Researcher: The target is zinc resistance-associated protein from Pseudomonadota, possibly just one domain of it.

Target sequence: MKTTLMKALGMLALGLMTGGAQADWNRGGPAYTQTRHQSQQIDARQDRQAERIRTARRTGQLTRSELRALMNEQHEIRAMERRFRADGVIKPREYRHLDRALDTASRHIRAEAHDRQARSAYGHPSRFN

Starting binder: MSEAEERRRRARALRREIDRFLRDAEAYRERAAQGINPEVESSGDDLELRQFLIKQKLSRLLQ

Predicted structure:
Amino acid sequence: MKTTLMKALGMLALGLMTGGAQADWNRGGPAYTQTRHQSQQIDARQDRQAERIRTARRTGQLTRSELRALMNEQHEIRAMERRFRADGVIKPREYRHLDRALDTASRHIRAEAHDRQARSAYGHPSRFN
Amino acid sequence: MSEAEERRRRARALRREIDRFLRDAEAYRERAAQGINPEVESSGDDLELRQFLIKQKLSRLLQ
């Protein structure tokens, strides 16, 4: 019964794509599906980054000031994603913007949480690229 | 196991997580009213992160 219910929901979605003339007018009927997929990927990346921040804070790898900076960045990315999704479609340039922002945030988490090696490396400052 | 059963299972788990968060947030408010110290600050920080994660999980569940 419950498996039948999920199949019915799946068949309903297929019915909309095949029998839904409004999706045909926009040859980008898949554009809304792509935006949902992209948004799910962005959300998953943010979840992983937030978990990394939480773990780093709990294990003493972040000062409170560093935590604040990292979380402000996460909130800004979330706000940006909401703005780009406002009309139901994330444009390619908007997605690239989010992707770059998430990459930058990941780098900042790494630098603040794990950078004891850079601090102790060989008695002189070094740079990682 | 069906996809519908998995989704309902995730919904129940998230509901329990939200209930725990709300209880912990209330306890935090009571402790913060008695004074701020490093342990209270750490608990508040963790609650903020838990809230962020809960909002993300809810968003995915509703998609």
């Amino acid at each position: 019964m419950k498996t039948t219910l999920m199949k019915a929901l799946g068949m309903l979605a297929l019915g909309l794509m095949t029998g839904g003339a409004q999706a045909d007018w926009n040859r980008g009927g898949p554009a809304y599906t792509q935006t949902r997929h992209q948004s799910q990927q962005i959300d998953a990346r943010q979840d992983r980054q937030a978990e990394r921040i939480r773990t780093a804070r709990r294990t003493g790898q972040l000062t409170r000031s560093e935590l604040r900076a990292l979380m402000n960045e996460q909130h800004e990315i979330r706000a940006m994603e909401r703005r780009f999704r406002a009309d139901g479609v994330i444009k390619p340039r908007e997605y690239r913007h989010l992707d770059r922002a998430l990459d930058t945030a990941s780098r900042h988490i790494r630098a603040e949480a794990h950078d004891r090696q850079a601090r102790s490396a060989y008695g002189h400052p070094s740079r990682f690229n | 196991m069906s996809e519908a059963e998995e989704r309902r299972r995730r919904a129940r788990a998230l509901r329990r997580e939200i209930d725990r968060f709300l209880r912990d947030a209330e306890a935090y408010r009571e402790r913060a009213a008695q004074g701020i110290n490093p342990e209270v600050e750490s608990s508040g920080d963790d609650l903020e992160l838990r809230q962020f994660l809960i909002k993300q999980k809810l968003s995915r569940l509703l998609q």

Modeller: Every structure and effect on binding here is computed, presumably a reasonable guess from a prediction model, but not a measurement.

Researcher: The first variant is E3F+L53M. Binder E3, in helix 1, has no lasting target contact, while L53, in helix 2, packs against target D47, A50 and E51. What happens?

Modeller: This is expected to be a stronger binder, and becomes the running best. F3 makes no steady contact, while M53 rests on target A50 and E51. Flexible methionine may fit better, but the pose shifts and helix 1 gains contacts near the target's N-terminus, so the cause is uncertain.

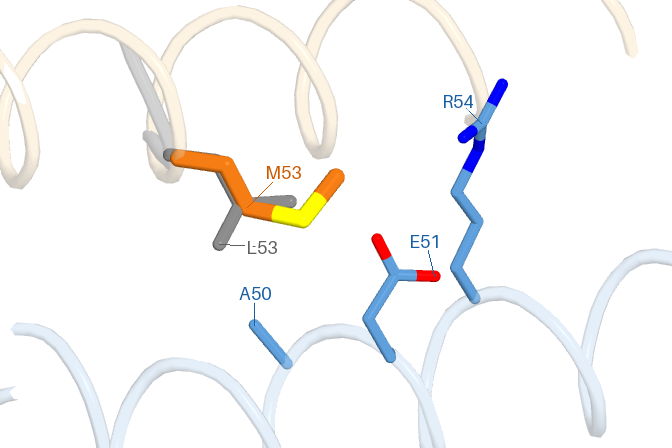
L53M beside target A50, E51 and R54, with the old binder overlaid on the new pose, the old side chain gray, the new orange and target residues blue. Dashes in these pictures mark polar contacts in a single prediction; only those that persist from model to model count as bonds in the text.

Researcher: What about L49V, in helix 2? The leucine lies against target I53, R54, L67 and M71.

Modeller: The prediction is a stronger binder, so it carries forward. V49 touches target A50, R54 and M71, and binder F52 gains contact with target R78. A smaller hydrophobic side chain may let the helix settle better on this largely nonpolar patch.

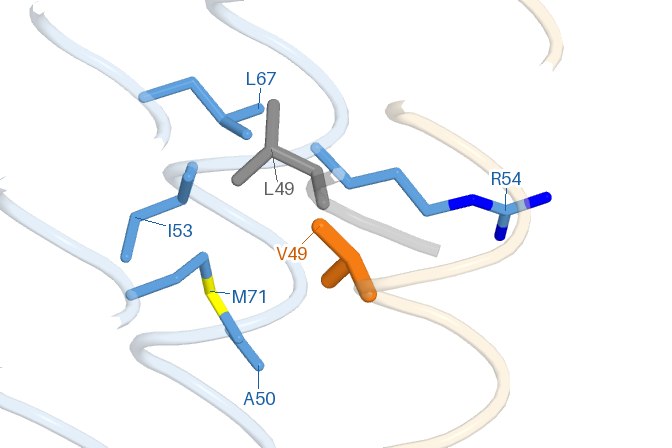
L49V among target A50, I53, R54, L67 and M71.

Researcher: Next is E41A+D46T+Q56L+R60V, along helix 2. Binder E41 leans on target R64, and D46 forms salt bridges with target R54 and R58. Binder Q56 hydrogen-bonds to target Q46 and R78, while R60 pairs with target D47.

Modeller: Expect a far weaker binder, with no reliable placement on the target. Removing so many polar partners probably costs too much, though no single change can be blamed.

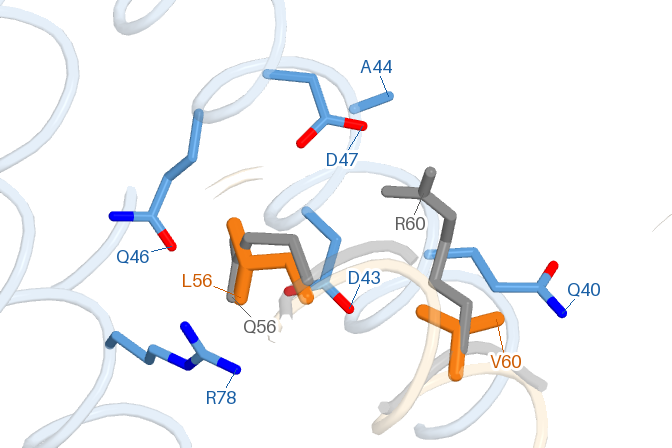
Q56L and R60V overlaid on the earlier pose, near target D43, Q46, D47 and R78.

Researcher: And R29L alone? That helix 1 arginine has no stable target contact.

Modeller: It is expected to be a weaker binder. L29 has no stable contact either. The pose moves, and binder E48 gains a salt bridge to target R68, but the contacts don't explain the loss.

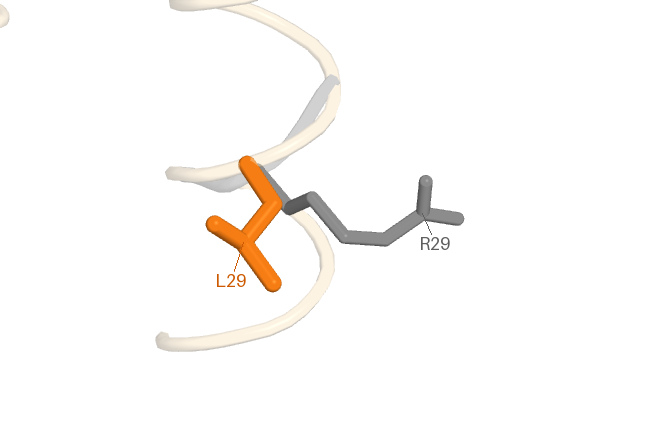
R29L with the old binder overlaid on the new pose, and no target residue near enough to draw.

Researcher: How does S42V+S59E fare? In helix 2, S42 grazes target R57, and S59 has no steady partner.

Modeller: The pair is predicted to make a weaker binder. V42 finds no lasting contact, while E59 forms salt bridges with target R78 and R82. The pose shifts and binder Q56 loses its hydrogen bond to R78, so the new pairing may displace a useful one.

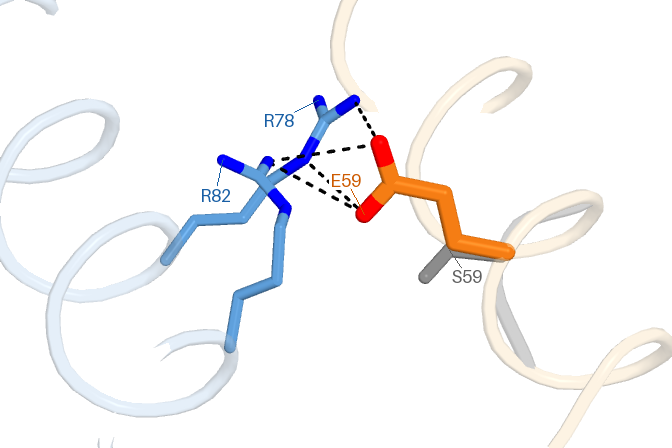
S59E near target R78 and R82, with the old binder overlaid on the new pose.

Researcher: Suppose the variant is I36S+S42V. Binder I36 sits in a loop without steady target contact, and S42 again just brushes target R57.

Modeller: That is expected to be a stronger binder, and both changes join the running best. S36 stays unengaged, but V42 now packs against target R57 and R58. Arginine's hydrocarbon stem can support a nonpolar neighbour, which may help here, although the loop change could also contribute.

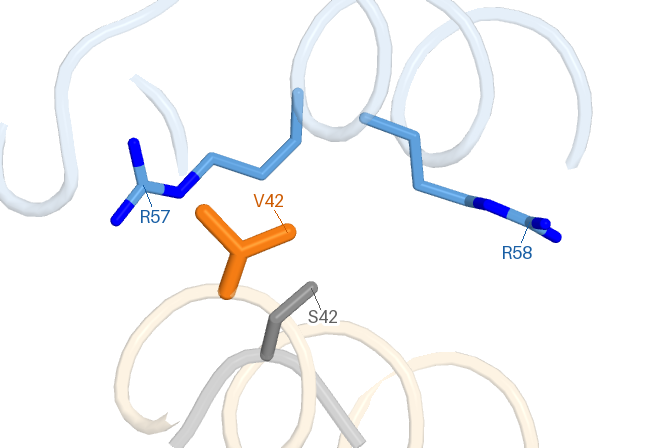
S42V beside target R57 and R58.

Researcher: Consider E41D+D45S+D46N+F52H. Binder E41 rests on target R64, D45 pairs with target R57 and R64, and D46 with target R54. Binder F52 packs against target Q46, M71, Q74, H75 and R78.

Modeller: A much weaker binder is expected, and no dependable pose emerges. Losing two negative charges opposite the arginines while making the aromatic contact more polar plausibly undermines both parts of the site.

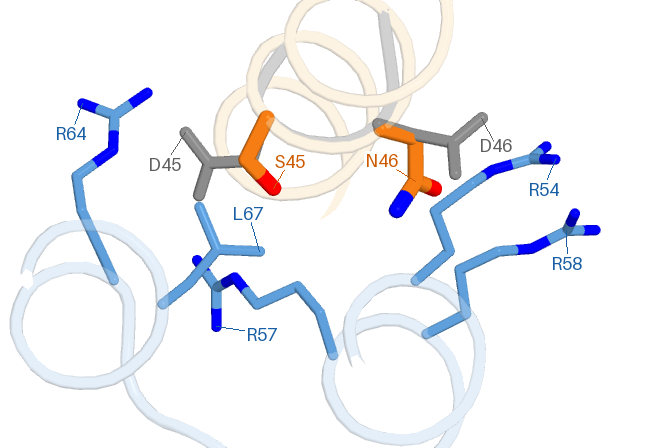
D45S and D46N overlaid on the earlier pose, near target R54, R57, R58, R64 and L67.

Researcher: What of D45S+Q56M? Besides its salt bridges, binder D45 touches target L67, and Q56 hydrogen-bonds to target Q46 and R78.

Modeller: This one comes out as a weaker binder in the prediction. In a shifted pose, S45 hydrogen-bonds to target R57 and still touches L67, while M56 lies on target Q46 and D47. The lost salt bridges, position 56's lost contact with target R78, or both could be responsible.

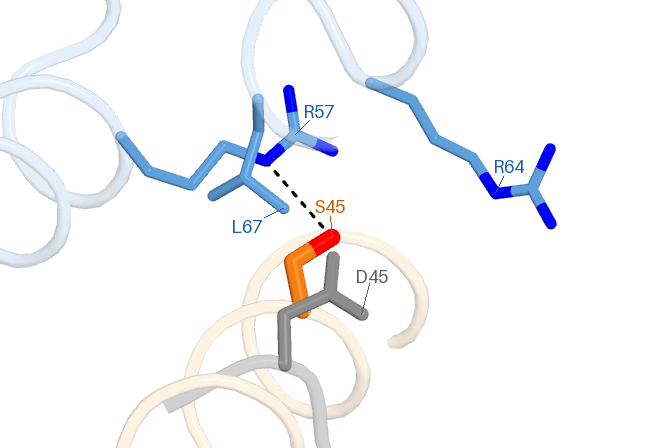
D45S beside target R57, R64 and L67.

Researcher: Now F21Y+Q51L. Binder F21 in helix 1 and Q51 in helix 2 both touch target A8.

Modeller: Predicted binding is about the same, so the running best stays. The pose shifts and neither new residue keeps a steady contact, suggesting that A8 offers little.

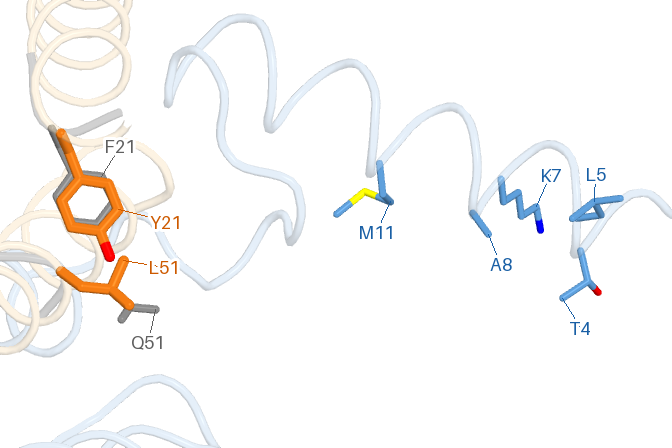
Q51L and F21Y near target T4, L5, K7, A8 and M11.

Researcher: How about E41R+R50K? Binder E41 packs on target R64, and binder R50 lies against the similarly charged target R54.

Modeller: It is expected to be a far weaker binder. R41 hardly reaches target R64, and K50 remains near target R54. As the pose moves, binder V42 and V49 lose some packing. Reversing a charge beside the target's arginines is the likelier cause, though the changes aren't separated.

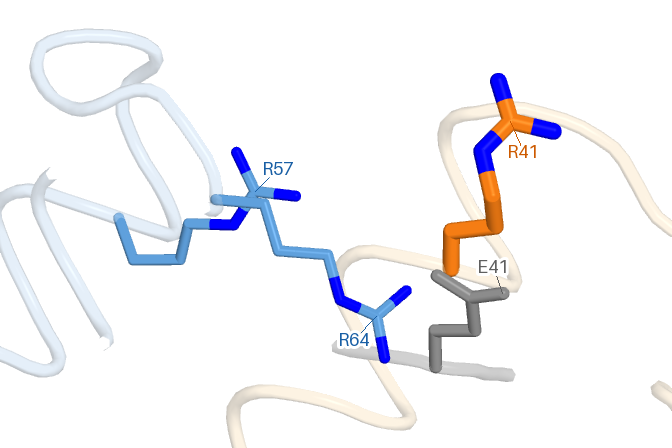
E41R near target R57 and R64.

Researcher: Take R29L+Q56V. Binder R29 now skims target K2 and L5, while Q56 bonds to target Q46 and R78.

Modeller: The expectation is a weaker binder. L29 has no steady contact, V56 touches only target D43, and the shifted pose costs binder E41 and V42 their arginine packing. Valine may be too short, but R29L was already unfavorable alone.

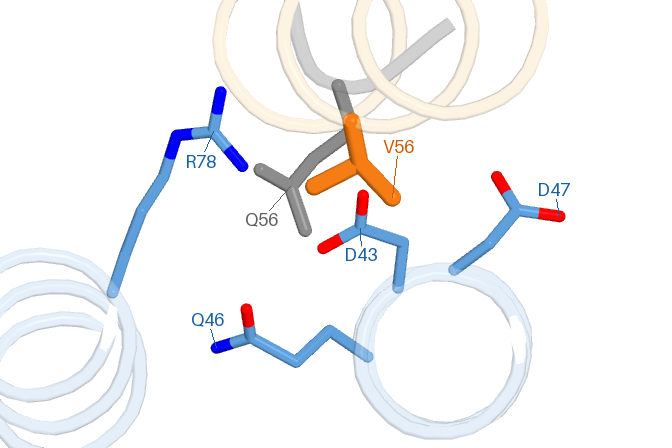
Q56V near target D43, Q46, D47 and R78.

Researcher: And E41I+D46Q+Q51E+Q63N? Binder E41 touches target R64, D46 pairs with target R54, and Q51 touches target A8. At the binder's tail, Q63 hydrogen-bonds to target R85.

Modeller: Together they are expected to give a much weaker binder. The pose shifts, I41 only grazes target R57 and R64, and binder E51 and N63 lack steady contacts. Binder Q46 hydrogen-bonds to target R54 and R58, but neutral bonds may not replace the attraction of the lost acids.

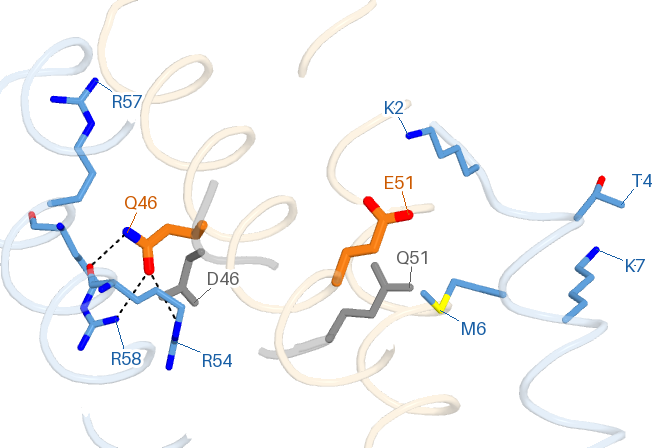
D46Q and Q51E with target K2, T4, M6, K7, R54, R57 and R58.

Researcher: What does D45S+F52W do? Binder D45 bridges target R57 and R64, and F52 spans target Q46, M71, Q74, H75 and R78.

Modeller: It is expected to be neither a stronger nor a weaker binder, and isn't kept. S45 hydrogen-bonds to target R57, and W52 stays against target M71, Q74 and H75. Either D45's salt bridges are dispensable, or the larger ring offsets their loss.

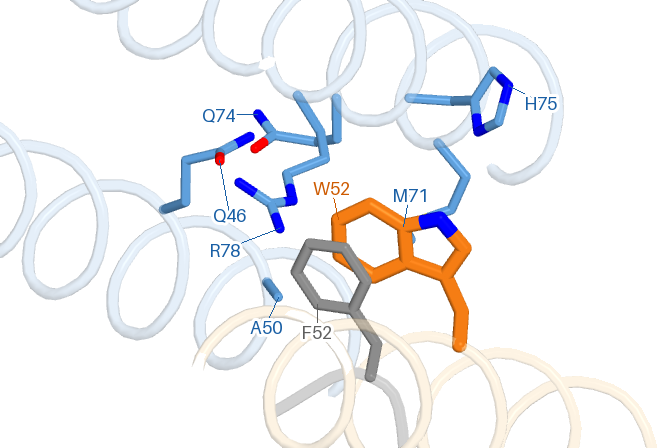
F52W among target Q46, A50, M71, Q74, H75 and R78.

Researcher: Then Q51M+L58A, in helix 2? Binder Q51 touches target A8, and L58 touches target L12 and G15.

Modeller: Expected binding hardly changes, leaving the running best in place. M51 meets target L5 and L9, while A58 keeps only L12. These N-terminal contacts may matter little, or the effects may cancel.

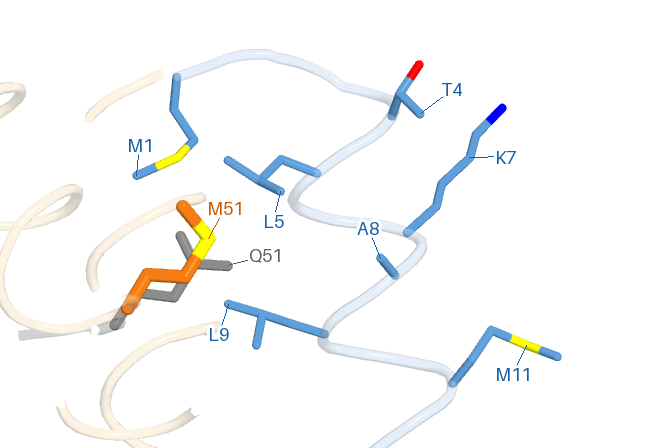
Q51M near target L5, A8 and L9.

Researcher: What about A25S, where the helix 1 alanine only brushes target L5?

Modeller: The variant should be about as strong a binder, by prediction, and is set aside. S25 has no steady contact, but there was apparently little to lose.

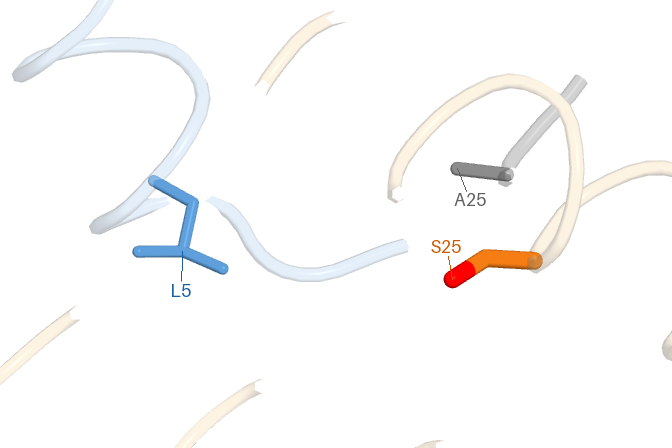
A25S near target L5.

Researcher: And A25R+F52Y? Binder A25 has that faint contact with target L5, while F52 covers the patch around target M71 and H75.

Modeller: Again no real difference in binding is expected, so neither is kept. R25 finds no steady partner, and Y52 packs only on target M71. Keeping an aromatic ring against that methionine may be enough.

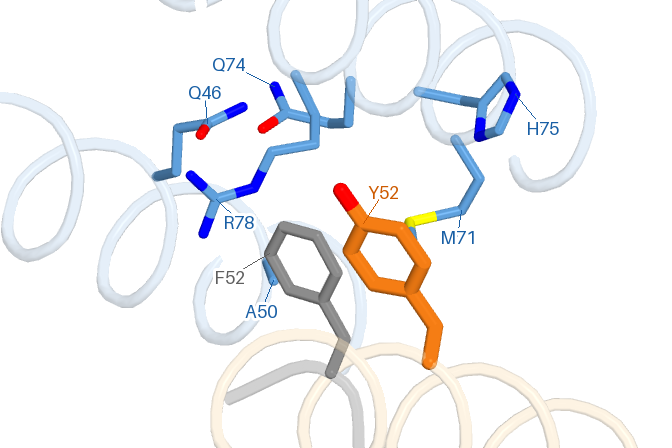
F52Y near target Q46, A50, M71, Q74, H75 and R78.

Researcher: How does S59T compare? In the running best, binder S59 hydrogen-bonds to target R78.

Modeller: It is expected to be a comparable binder, and the serine stays. T59 has no lasting contact. With the pose shifted, binder F52's backbone bonds to target R78, while binder R60 loses its salt bridge to target D47. These may balance out.

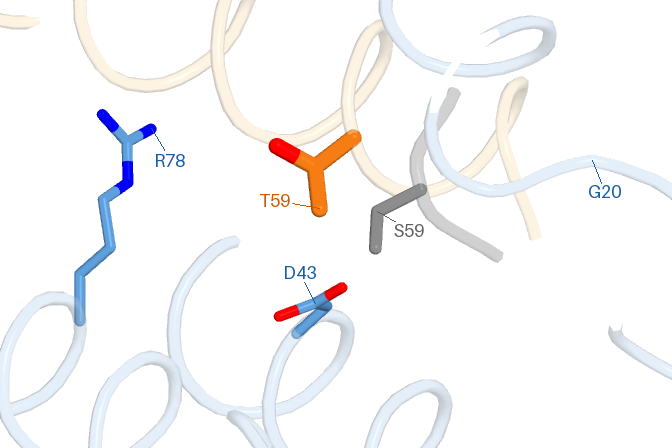
S59T near target G20, D43 and R78.

Researcher: Next, F3E+Q56I+S59E+R60S. Binder F3 has no steady contact, Q56 bonds to target Q46 and R78, and S59 to target R78. Binder R60 touches target D43 and pairs with target D47.

Modeller: The combination is expected to be a stronger binder, and becomes the running best. In a shifted pose, I56 packs against target D43, Q46 and R78, and E59 forms a salt bridge with R78. S60 just grazes D43, and E3 stays unengaged. Isoleucine against R78 with an acid at its charged tip may work jointly, since S59E and other nonpolar residues at 56 appeared in less favorable variants. No change is isolated, however.

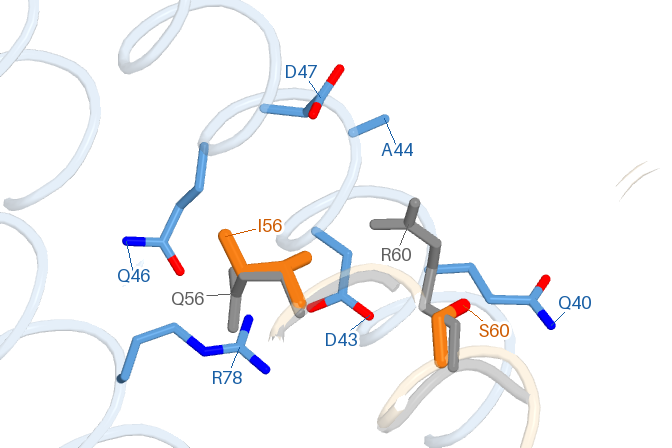
Q56I and R60S near target D43, Q46, D47 and R78.

Researcher: What about V42I? The valine packs against target R57 and R58.

Modeller: An equally strong binder, more or less, is expected, so valine stays. I42 touches the same arginines, while the pose shifts and helix 1 approaches the target's N-terminus. The extra carbon seems to add little.

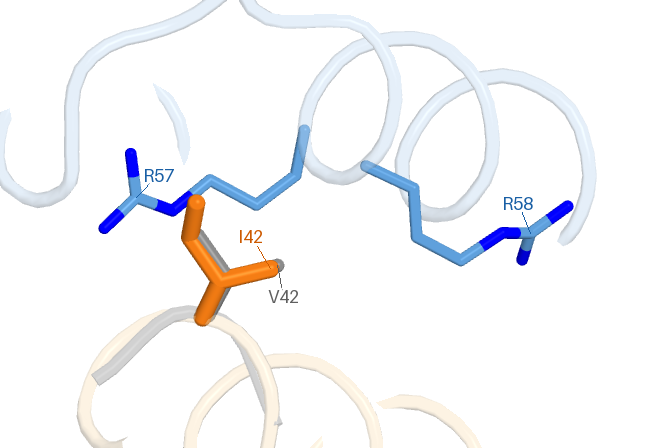
V42I beside target R57 and R58, with the old binder overlaid on the new pose.

Researcher: Which design is best overall?

Modeller: The one carrying I36S+S42V+L49V+L53M+Q56I+S59E+R60S, with position 3 back to glutamate. It has a confidently predicted interface and is expected to be a far stronger binder than the start.

Final binder: MSEAEERRRRARALRREIDRFLRDAEAYRERAAQGSNPEVEVSGDDLEVRQFMIKIKLESLLQ

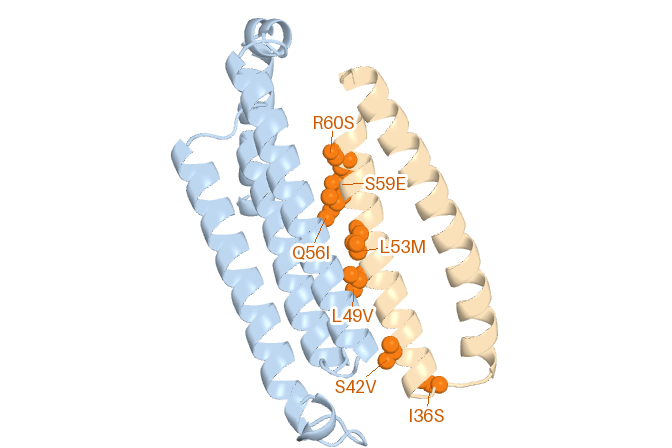
The whole final complex, with the target pale blue, the binder pale orange and side chains that differ from the start as orange spheres.

Researcher: So what does this target want from a binder?

Modeller: The predictions favor a helix with nonpolar residues in the middle of its binding face and acids toward either end. At one end, binder E41, D45 and D46 face target R54, R57, R58 and R64, with valine or isoleucine at binder 42 packing against R57 and R58. Every variant with a large predicted loss changed E41, and most also changed D46, though neither was changed alone. D45 appears more negotiable.

In the middle, the predictions favor valine over leucine at binder 49, against target A50, R54, L67 and M71. Binder 52 suits phenylalanine, tryptophan or tyrosine against target M71, and M53 covers target A50 and E51. Farther along, binder I56 and E59 meet target R78, favored as part of a combination that includes S60. Binder K57 pairs with target D47, and binder Q63 bonds to target R85.

The predictions argue against stripping several polar contacts at once, placing a positive charge at binder 41, or putting leucine at binder 29, although that last cost is unexplained. Adjusting contacts with the target's N-terminal stretch shows little predicted benefit.